Interviewer: The target is a DUF2505 domain-containing protein from a Desulfobacteraceae bacterium: MNHRQNRKESIAMKFTITHAYDTDTETLFKVVTDPSYLVKKFEATGAKNIQILECGPDGSGFVIRSQMDIPAKPPELLKKFIKAMNAVVAEDTWQSFDKELKTGVFEIDIKGMPITMTGFLTLRPTKKGCEYIIETEARCSIPIVGGKILSIVERDTRDNQKVDYEFTRSYLKNL

The starting minibinder is: MNLFIINLIVAIFQMAQKNGGPEKVFRELEKIADKFDDDEDEETEERLERALLRLLESVLKRQ

The predicted pose of the binder on its target:
Amino acid sequence: MNHRQNRKESIAMKFTITHAYDTDTETLFKVVTDPSYLVKKFEATGAKNIQILECGPDGSGFVIRSQMDIPAKPPELLKKFIKAMNAVVAEDTWQSFDKELKTGVFEIDIKGMPITMTGFLTLRPTKKGCEYIIETEARCSIPIVGGKILSIVERDTRDNQKVDYEFTRSYLKNL
Amino acid sequence: MNLFIINLIVAIFQMAQKNGGPEKVFRELEKIADKFDDDEDEETEERLERALLRLLESVLKRQ
Repeated sequence: MNHRQNRKESIAMKFTITHAYDTDTETLFKVVTDPSYLVKKFEATGAKNIQILECGPDGSGFVIRSQMDIPAKPPELLKKFIKAMNAVVAEDTWQSFDKELKTGVFEIDIKGMPITMTGFLTLRPTKKGCEYIIETEARCSIPIVGGKILSIVERDTRDNQKVDYEFTRSYLKNL
Repeated sequence: MNLFIINLIVAIFQMAQKNGGPEKVFRELEKIADKFDDDEDEETEERLERALLRLLESVLKRQ
């Protein structure tokens, strides 16, 4: 951040979501890096036209790159100006996964939106199984209302993650 | 993810900015957006959505 300027060019919000699972980190890692799981999980959270563009080792890391469409639901007045769908590109890069503790980074780009989301991924062993920890930093470049936009983004992300969690728990039960 | 409200707020801002940035529209947008901050009341949220749609209609009708 450059403190010599009299205004901020963007505003940021950080939040953390933690999900507990009854399986170990090795089992969960194999599941969350499996293309069949990824497609079903994205479908469960409402995405359309899902493509897993990359999912495998890349150097010493493991990279997942996904593309999908999320309904924008434009009001009638805006249908000439806003597409019915926003394209989303997500990239997860697991940087350390040869041990029980697994760590990585992610980036999500919602095309046409002035919002960026990045952060850290952690799979941590626990006594009962594991925890999947997602630390998010969201940024918005819209002046005046960027902070309020980010509050809505956090709420919607937490709601989406509840669906993700319930889907994944169910998926793990049926292995 | 529900992109409806976010798209609406972004669209109002961008259209007002494109039309020379009328300060009255930006002030009204800020007032409405501030009321979404901590409100989980569905009835209040629907009322604020209608206010955003009225503001959008006003921006689109300007000559």

Where do they meet?

Designer: At a largely nonpolar site. The binder's first helix runs past the target's Ile70, Asn86, Met113 and Ile152. Its second covers the target's Ile144, Val145 and Lys148, and its third the target's Leu77, Leu78 and Phe81. Every structure and outcome here is computed, and nothing is measured in a lab.

Interviewer: The first step changes the binder's leucine 3 to phenylalanine, asparagine 7 to valine and aspartate 34 to glutamate. What do the old residues touch?

Designer: On the target, Leu3 meets Ile70 and Asn86, Asn7 hydrogen-bonds to Asn86 and the Ala72 backbone, and Asp34 meets Lys148. The variant ranks worse. Phe3 adds Ala72, but Glu34 has no steady partner and valine cannot make those hydrogen bonds, which may be the cost.

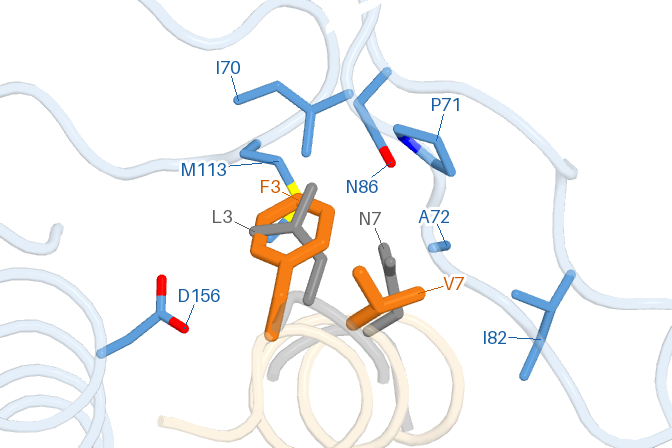
Leucine 3 to phenylalanine and asparagine 7 to valine near Ile70, Ala72 and Asn86, with old side chains gray, new ones orange and target residues blue. These views use one predicted model apiece and draw its polar contacts as dashes; the text follows the consensus of the predictions, so the two can differ.

Interviewer: What about asparagine 7 to glutamate, leucine 8 to glutamate, valine 10 to glycine and leucine 53 to lysine?

Designer: Besides Asn7's bonds, Leu8 grazes the target's Pro75 and Leu78, Val10 meets its Pro114, and Leu53 its Pro75. The predicted effect is strongly negative, with no reliable placement of the binder. Charges on a greasy face and a helix-loosening glycine are plausible causes.

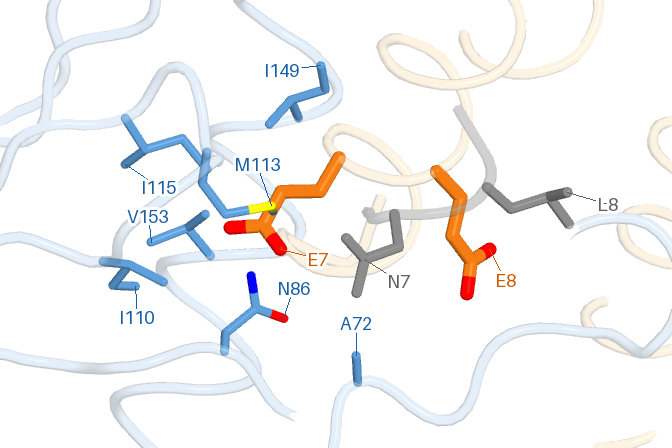
Asparagine 7 and leucine 8 to glutamate, laid onto the earlier pose near the target's Ala72, Asn86 and Met113.

Interviewer: And asparagine 7 to valine, alanine 33 to leucine and leucine 56 to tyrosine?

Designer: Ala33 faces the target's Val145 and Lys148, and Leu56 its Leu77 and Leu78. This ranks worse. Leu33 keeps both partners, Tyr56 keeps only Leu78, and Val7 trades hydrogen bonds for contact with Met113. The blame can't be divided.

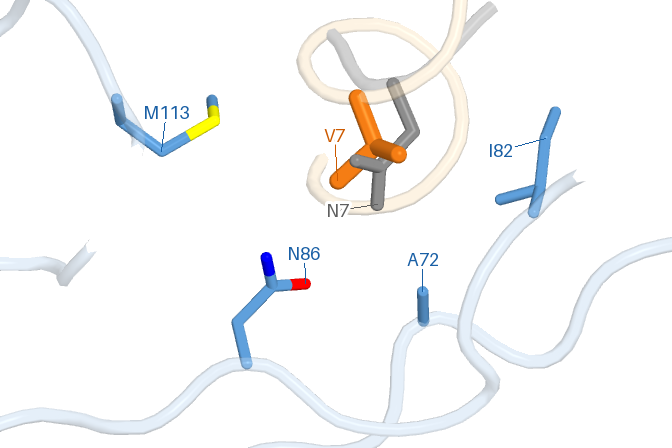
Asparagine 7 to valine among the target's Ala72, Asn86 and Met113.

Interviewer: Suppose asparagine 7 to valine and leucine 56 to tyrosine come with glutamate 30 to aspartate and aspartate 34 to glutamate.

Designer: Glu30 lies against the target's Ile144, and Asp34 against its Lys148. The result ranks far worse and yields no dependable structure, so contacts offer no explanation. The starting sequence remains the working design.

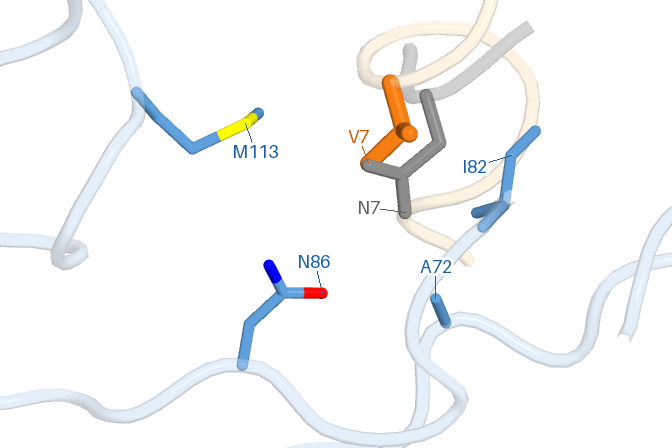
Asparagine 7 to valine, with the target's Ala72, Ile82 and Asn86.

Interviewer: How about phenylalanine 26 to leucine, leucine 53 to threonine and leucine 56 to phenylalanine?

Designer: Phe26 rests on the target's Ile144, Leu53 on its Pro75, and Leu56 on its Leu77 and Leu78. The predicted effect is positive, making this the working design. Leu26 adds Pro143, Thr53 grazes Leu78, and Phe56 meets Leu78 and Phe81. The binder's Phe4 also gains the target's Pro74, Leu78 and Ile82. A better nonpolar fit seems likely, though no substitution is isolated.

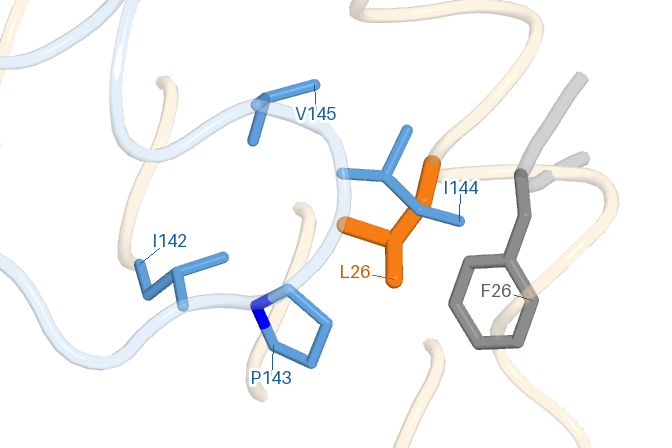
Phenylalanine 26 to leucine beside the target's Pro143 and Ile144.

Interviewer: From there, asparagine 2 to alanine and phenylalanine 56 to tyrosine?

Designer: Asn2 has a backbone hydrogen bond with the target's Asp156, and Phe56 has the contacts just described. The pair ranks far worse. Ala2 only brushes Asp156, while Tyr56 keeps Phe81 but loses Leu78. A hydroxyl may suit that oily patch poorly.

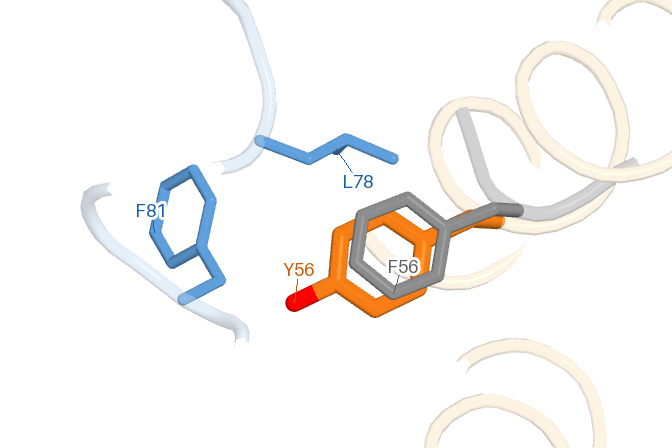
Phenylalanine 56 to tyrosine by the target's Leu78 and Phe81.

Interviewer: And asparagine 2 to alanine with asparagine 7 to valine?

Designer: Asn2 bonds as before, while Asn7 now touches the target's Ile82 and Met113 and hydrogen-bonds to its Asn86. The predicted effect is negative. Ala2 still meets Asp156 and Val7 meets Met113, but the hydrogen bonds are gone, perhaps without enough packing in return.

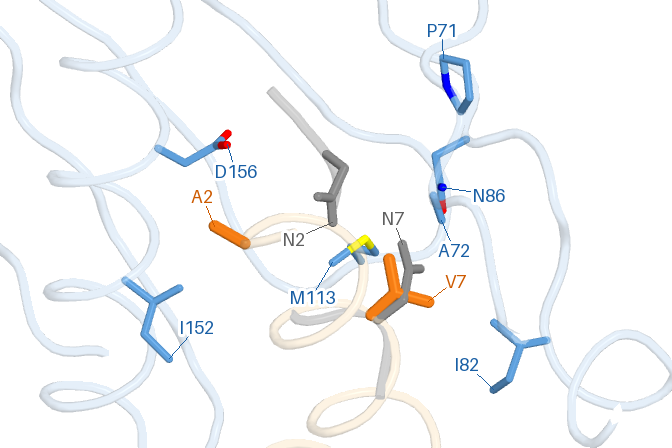
Asparagine 2 to alanine and asparagine 7 to valine, with the target's Asn86, Met113 and Asp156.

Interviewer: Next come asparagine 2 to threonine, leucine 8 to isoleucine, phenylalanine 56 to tryptophan and leucine 60 to isoleucine.

Designer: Asn2 and Phe56 sit as before, with Leu8 on the target's Ile82 and Leu60 on its Phe81. That ranks far worse. Thr2 hardly reaches Asp156, Ile8 shifts to Leu78, and Ile60 loses steady contact. Trp56 keeps both partners, but the binder's Phe4 loses Leu78 and Ile82. Shape probably matters here as well as greasiness.

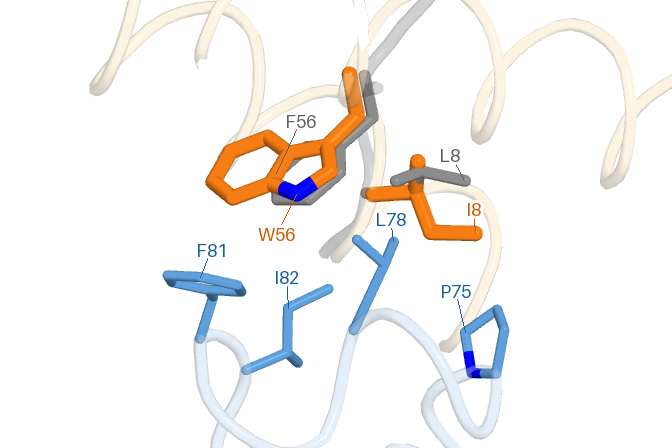
Phenylalanine 56 to tryptophan and leucine 8 to isoleucine near the target's Leu78, Phe81 and Ile82.

Interviewer: What of leucine 26 to arginine, leucine 29 to isoleucine and glutamate 40 to arginine?

Designer: Leu26 covers the target's Pro143 and Ile144, Leu29 skims its Val145, and Glu40 lies along its Arg155. The predicted effect is strongly negative. Ile29 changes little, but Arg26 trades Pro143 for Val145 and brings charge to a nonpolar surface. Arg40 sits near Arg155, probably repelling it.

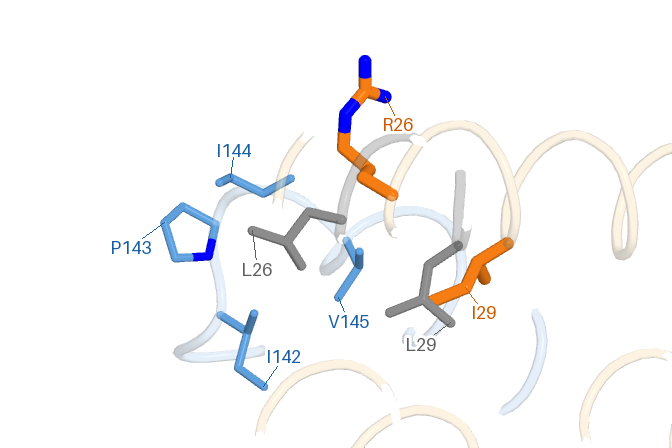
Leucine 26 to arginine and leucine 29 to isoleucine by the target's Pro143, Ile144 and Val145.

Interviewer: Leucine 3 to phenylalanine with glutamate 45 to aspartate?

Designer: Leu3 touches the target's Ile70 and Asn86, and Glu45 forms a salt bridge with its Arg155. The ranking is essentially unchanged, so neither is kept. Phe3 adds Ile110 and Asp45 preserves the bridge, suggesting both are tolerated.

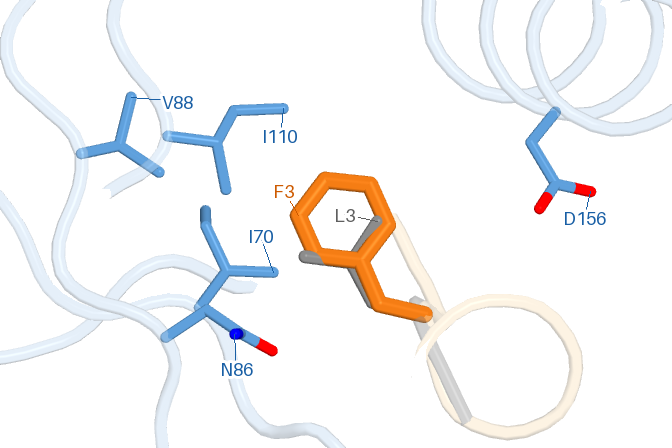
Leucine 3 to phenylalanine among the target's Ile70, Asn86 and Ile110.

Interviewer: And phenylalanine 13 to leucine, glutamate 40 to glutamine and glutamate 45 to tryptophan?

Designer: Phe13 spans the target's Ile142 and Pro143, and both glutamates meet its Arg155. The variant ranks worse. Gln40 hydrogen-bonds to Arg155, and Trp45 leans on it and Ile152, but the salt bridge disappears. Leu13 loses Pro143, and the binder's Ile6 loses Ile152 and Val153. Any of these losses could contribute.

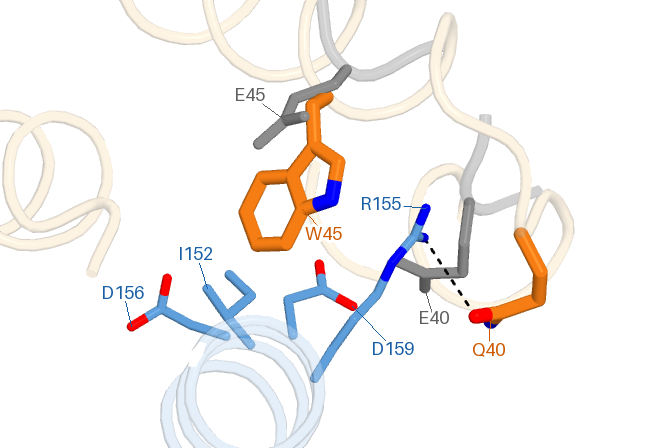
Glutamate 45 to tryptophan and glutamate 40 to glutamine near the target's Ile152 and Arg155.

Interviewer: Take leucine 3 to phenylalanine, aspartate 34 to glutamate and threonine 53 to isoleucine.

Designer: Leu3 is as before, Asp34 now has a salt bridge with the target's Lys148, and Thr53 grazes its Leu78. The predicted effect is neutral, and the working design stands. Phe3 again reaches Ile110, Glu34 only brushes Lys148, and Ile53 stays peripheral. Gains and losses may cancel.

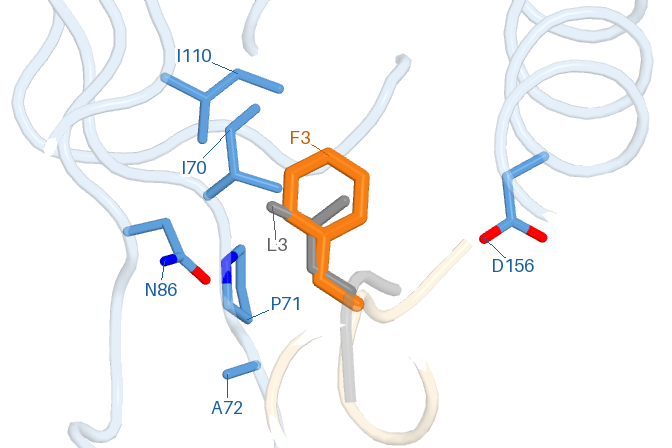
Leucine 3 to phenylalanine with the target's Ile70, Asn86 and Ile110.

Interviewer: What follows from asparagine 2 to histidine, isoleucine 9 to histidine and glutamate 40 to aspartate?

Designer: Asn2 bonds to the target's Asp156, Ile9 meets its Ile149, and Glu40 its Arg155. It ranks worse, although His2 touches Ile152, Arg155 and Asp156 and hydrogen-bonds to Asp159. The cost may lie in polar His9 against Ile149, or the shorter Asp40 scarcely reaching Arg155.

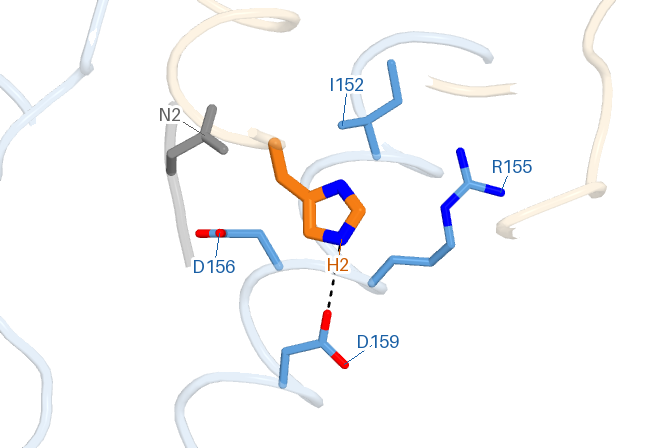
Asparagine 2 to histidine near the target's Asp156 and Asp159, with the old binder laid onto the new pose.

Interviewer: Isoleucine 5 to leucine and glutamate 57 to leucine?

Designer: Ile5 just skims the target's Ile152, and Glu57 its Leu77. The step ranks about level and isn't carried forward. Leu5 grazes Arg155, and Leu57 grazes Leu77 and Leu78, so both seem too peripheral to matter much.

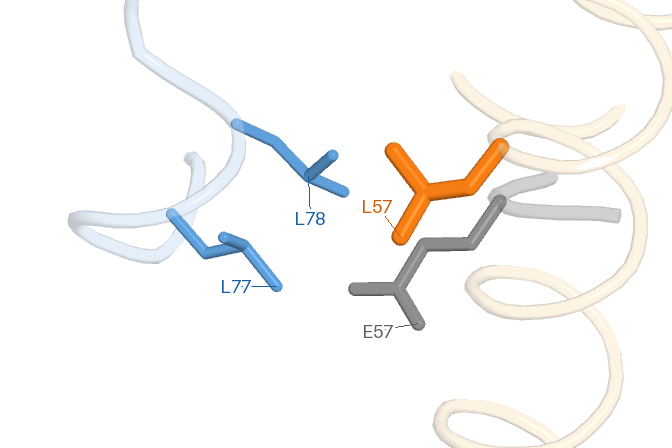
Glutamate 57 to leucine beside the target's Leu77 and Leu78.

Interviewer: How about methionine 1 to phenylalanine, isoleucine 6 to serine, phenylalanine 56 to tyrosine and glutamate 57 to aspartate?

Designer: Met1 brushes the target's Asp156 and Asn160, and Ile6 nestles among its Met113, Ile152 and Val153. Positions 56 and 57 are as before. The predicted effect is strongly negative, leaving the binder's position uncertain. Serine would plausibly underfill that hydrophobic spot, and Tyr56 is again suspect.

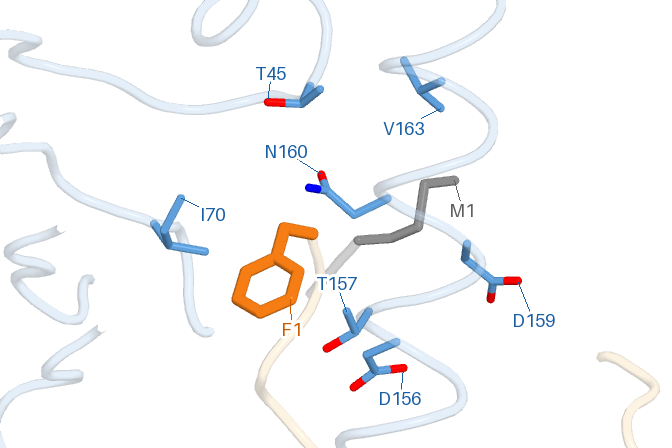
Methionine 1 to phenylalanine near the target's Asp156 and Asn160.

Interviewer: And phenylalanine 13 to tyrosine with alanine 33 to leucine?

Designer: Phe13 lies on the target's Ile142 and Pro143, and Ala33 now touches only its Lys148. This ranks better and becomes the working design. Tyr13 keeps both partners, while Leu33 adds Val145, possibly filling a gap. Leu33 also appears in the third step's poorer variant, so context seems to matter.

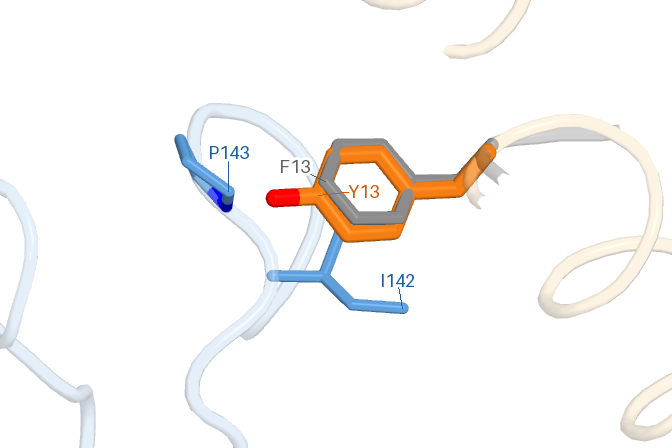
Phenylalanine 13 to tyrosine against the target's Ile142 and Pro143.

Interviewer: Now leucine 3 to phenylalanine, asparagine 7 to valine, aspartate 34 to glutamate and aspartate 41 to threonine?

Designer: On the target, Leu3 meets Ile70 and Asn86, Asn7 touches Ile82 and Met113 and bonds to Asn86, and Asp34 bridges to Lys148. Asp41 has no steady partner. The predicted effect is positive, so all are kept. Phe3 adds Pro71 and Ala72, Val7 meets Ala72, Glu34 touches Lys148 without the bridge, and Thr41 stays free. The binder's Asn2 gains a hydrogen bond to Asp159, and its Phe4 reaches Ala72. Packing around Ala72 may repay the lost polar contacts. Yet the first step includes the same substitutions except Thr41, so the reversal could reflect that residue or the intervening changes.

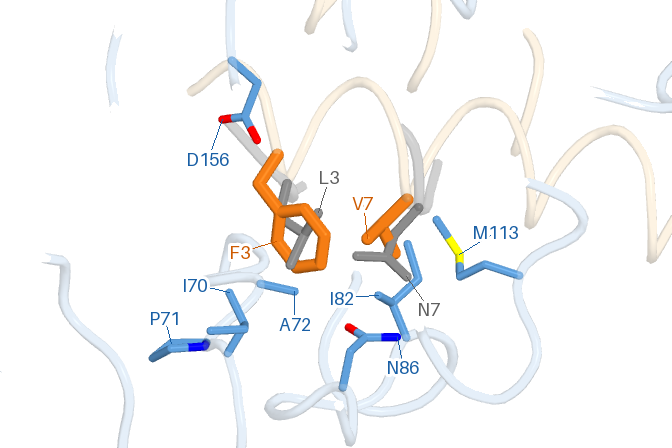
Leucine 3 to phenylalanine and asparagine 7 to valine by the target's Ile70, Pro71, Ala72 and Asn86.

Interviewer: Which design ranks best overall?

Designer: That one, far better than the start and with a confidently predicted interface: MNFFIIVLIVAIYQMAQKNGGPEKVLRELEKILEKFDDDETEETEERLERALTRLFESVLKRQ

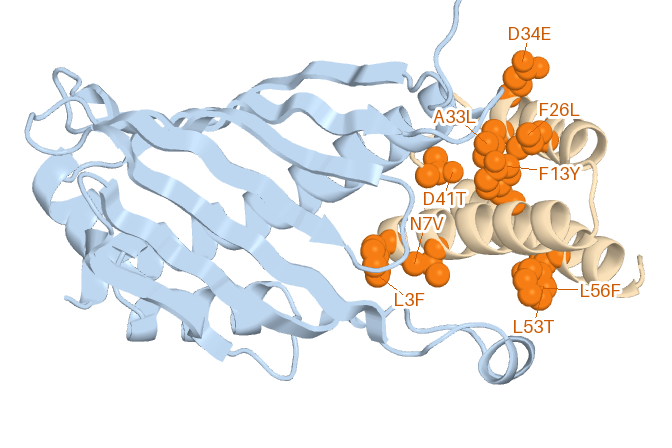
The whole final complex, target pale blue and binder pale orange, with side chains differing from the start as orange spheres.

Interviewer: What does this target want from a binder?

Designer: The predictions favor well-fitted nonpolar side chains, though the evidence comes from grouped substitutions. On the first helix, that means Phe3, Phe4 and Val7 around the target's Ala72, Ile6 against its Ile152 and Val153, Ile9 on its Ile149, Val10 on its Met113 and Pro114, and an aromatic ring at 13 over its Ile142 and Pro143. Val7 appears in an improvement only in this last combination.

The binder's Leu26 and Leu33 cover the target's stretch from Pro143 to Lys148, while its Phe56 and Leu60 serve the patch formed by the target's Leu78 and Phe81. At the rim, the predictions favor the binder's Asn2 near the target's Asp156 and Asp159, and acidic side chains near the target's Lys148 and Arg155. They argue against charged, polar or tiny replacements on the hydrophobic face, tyrosine or tryptophan at binder position 56, and positive charge beside the target's Arg155.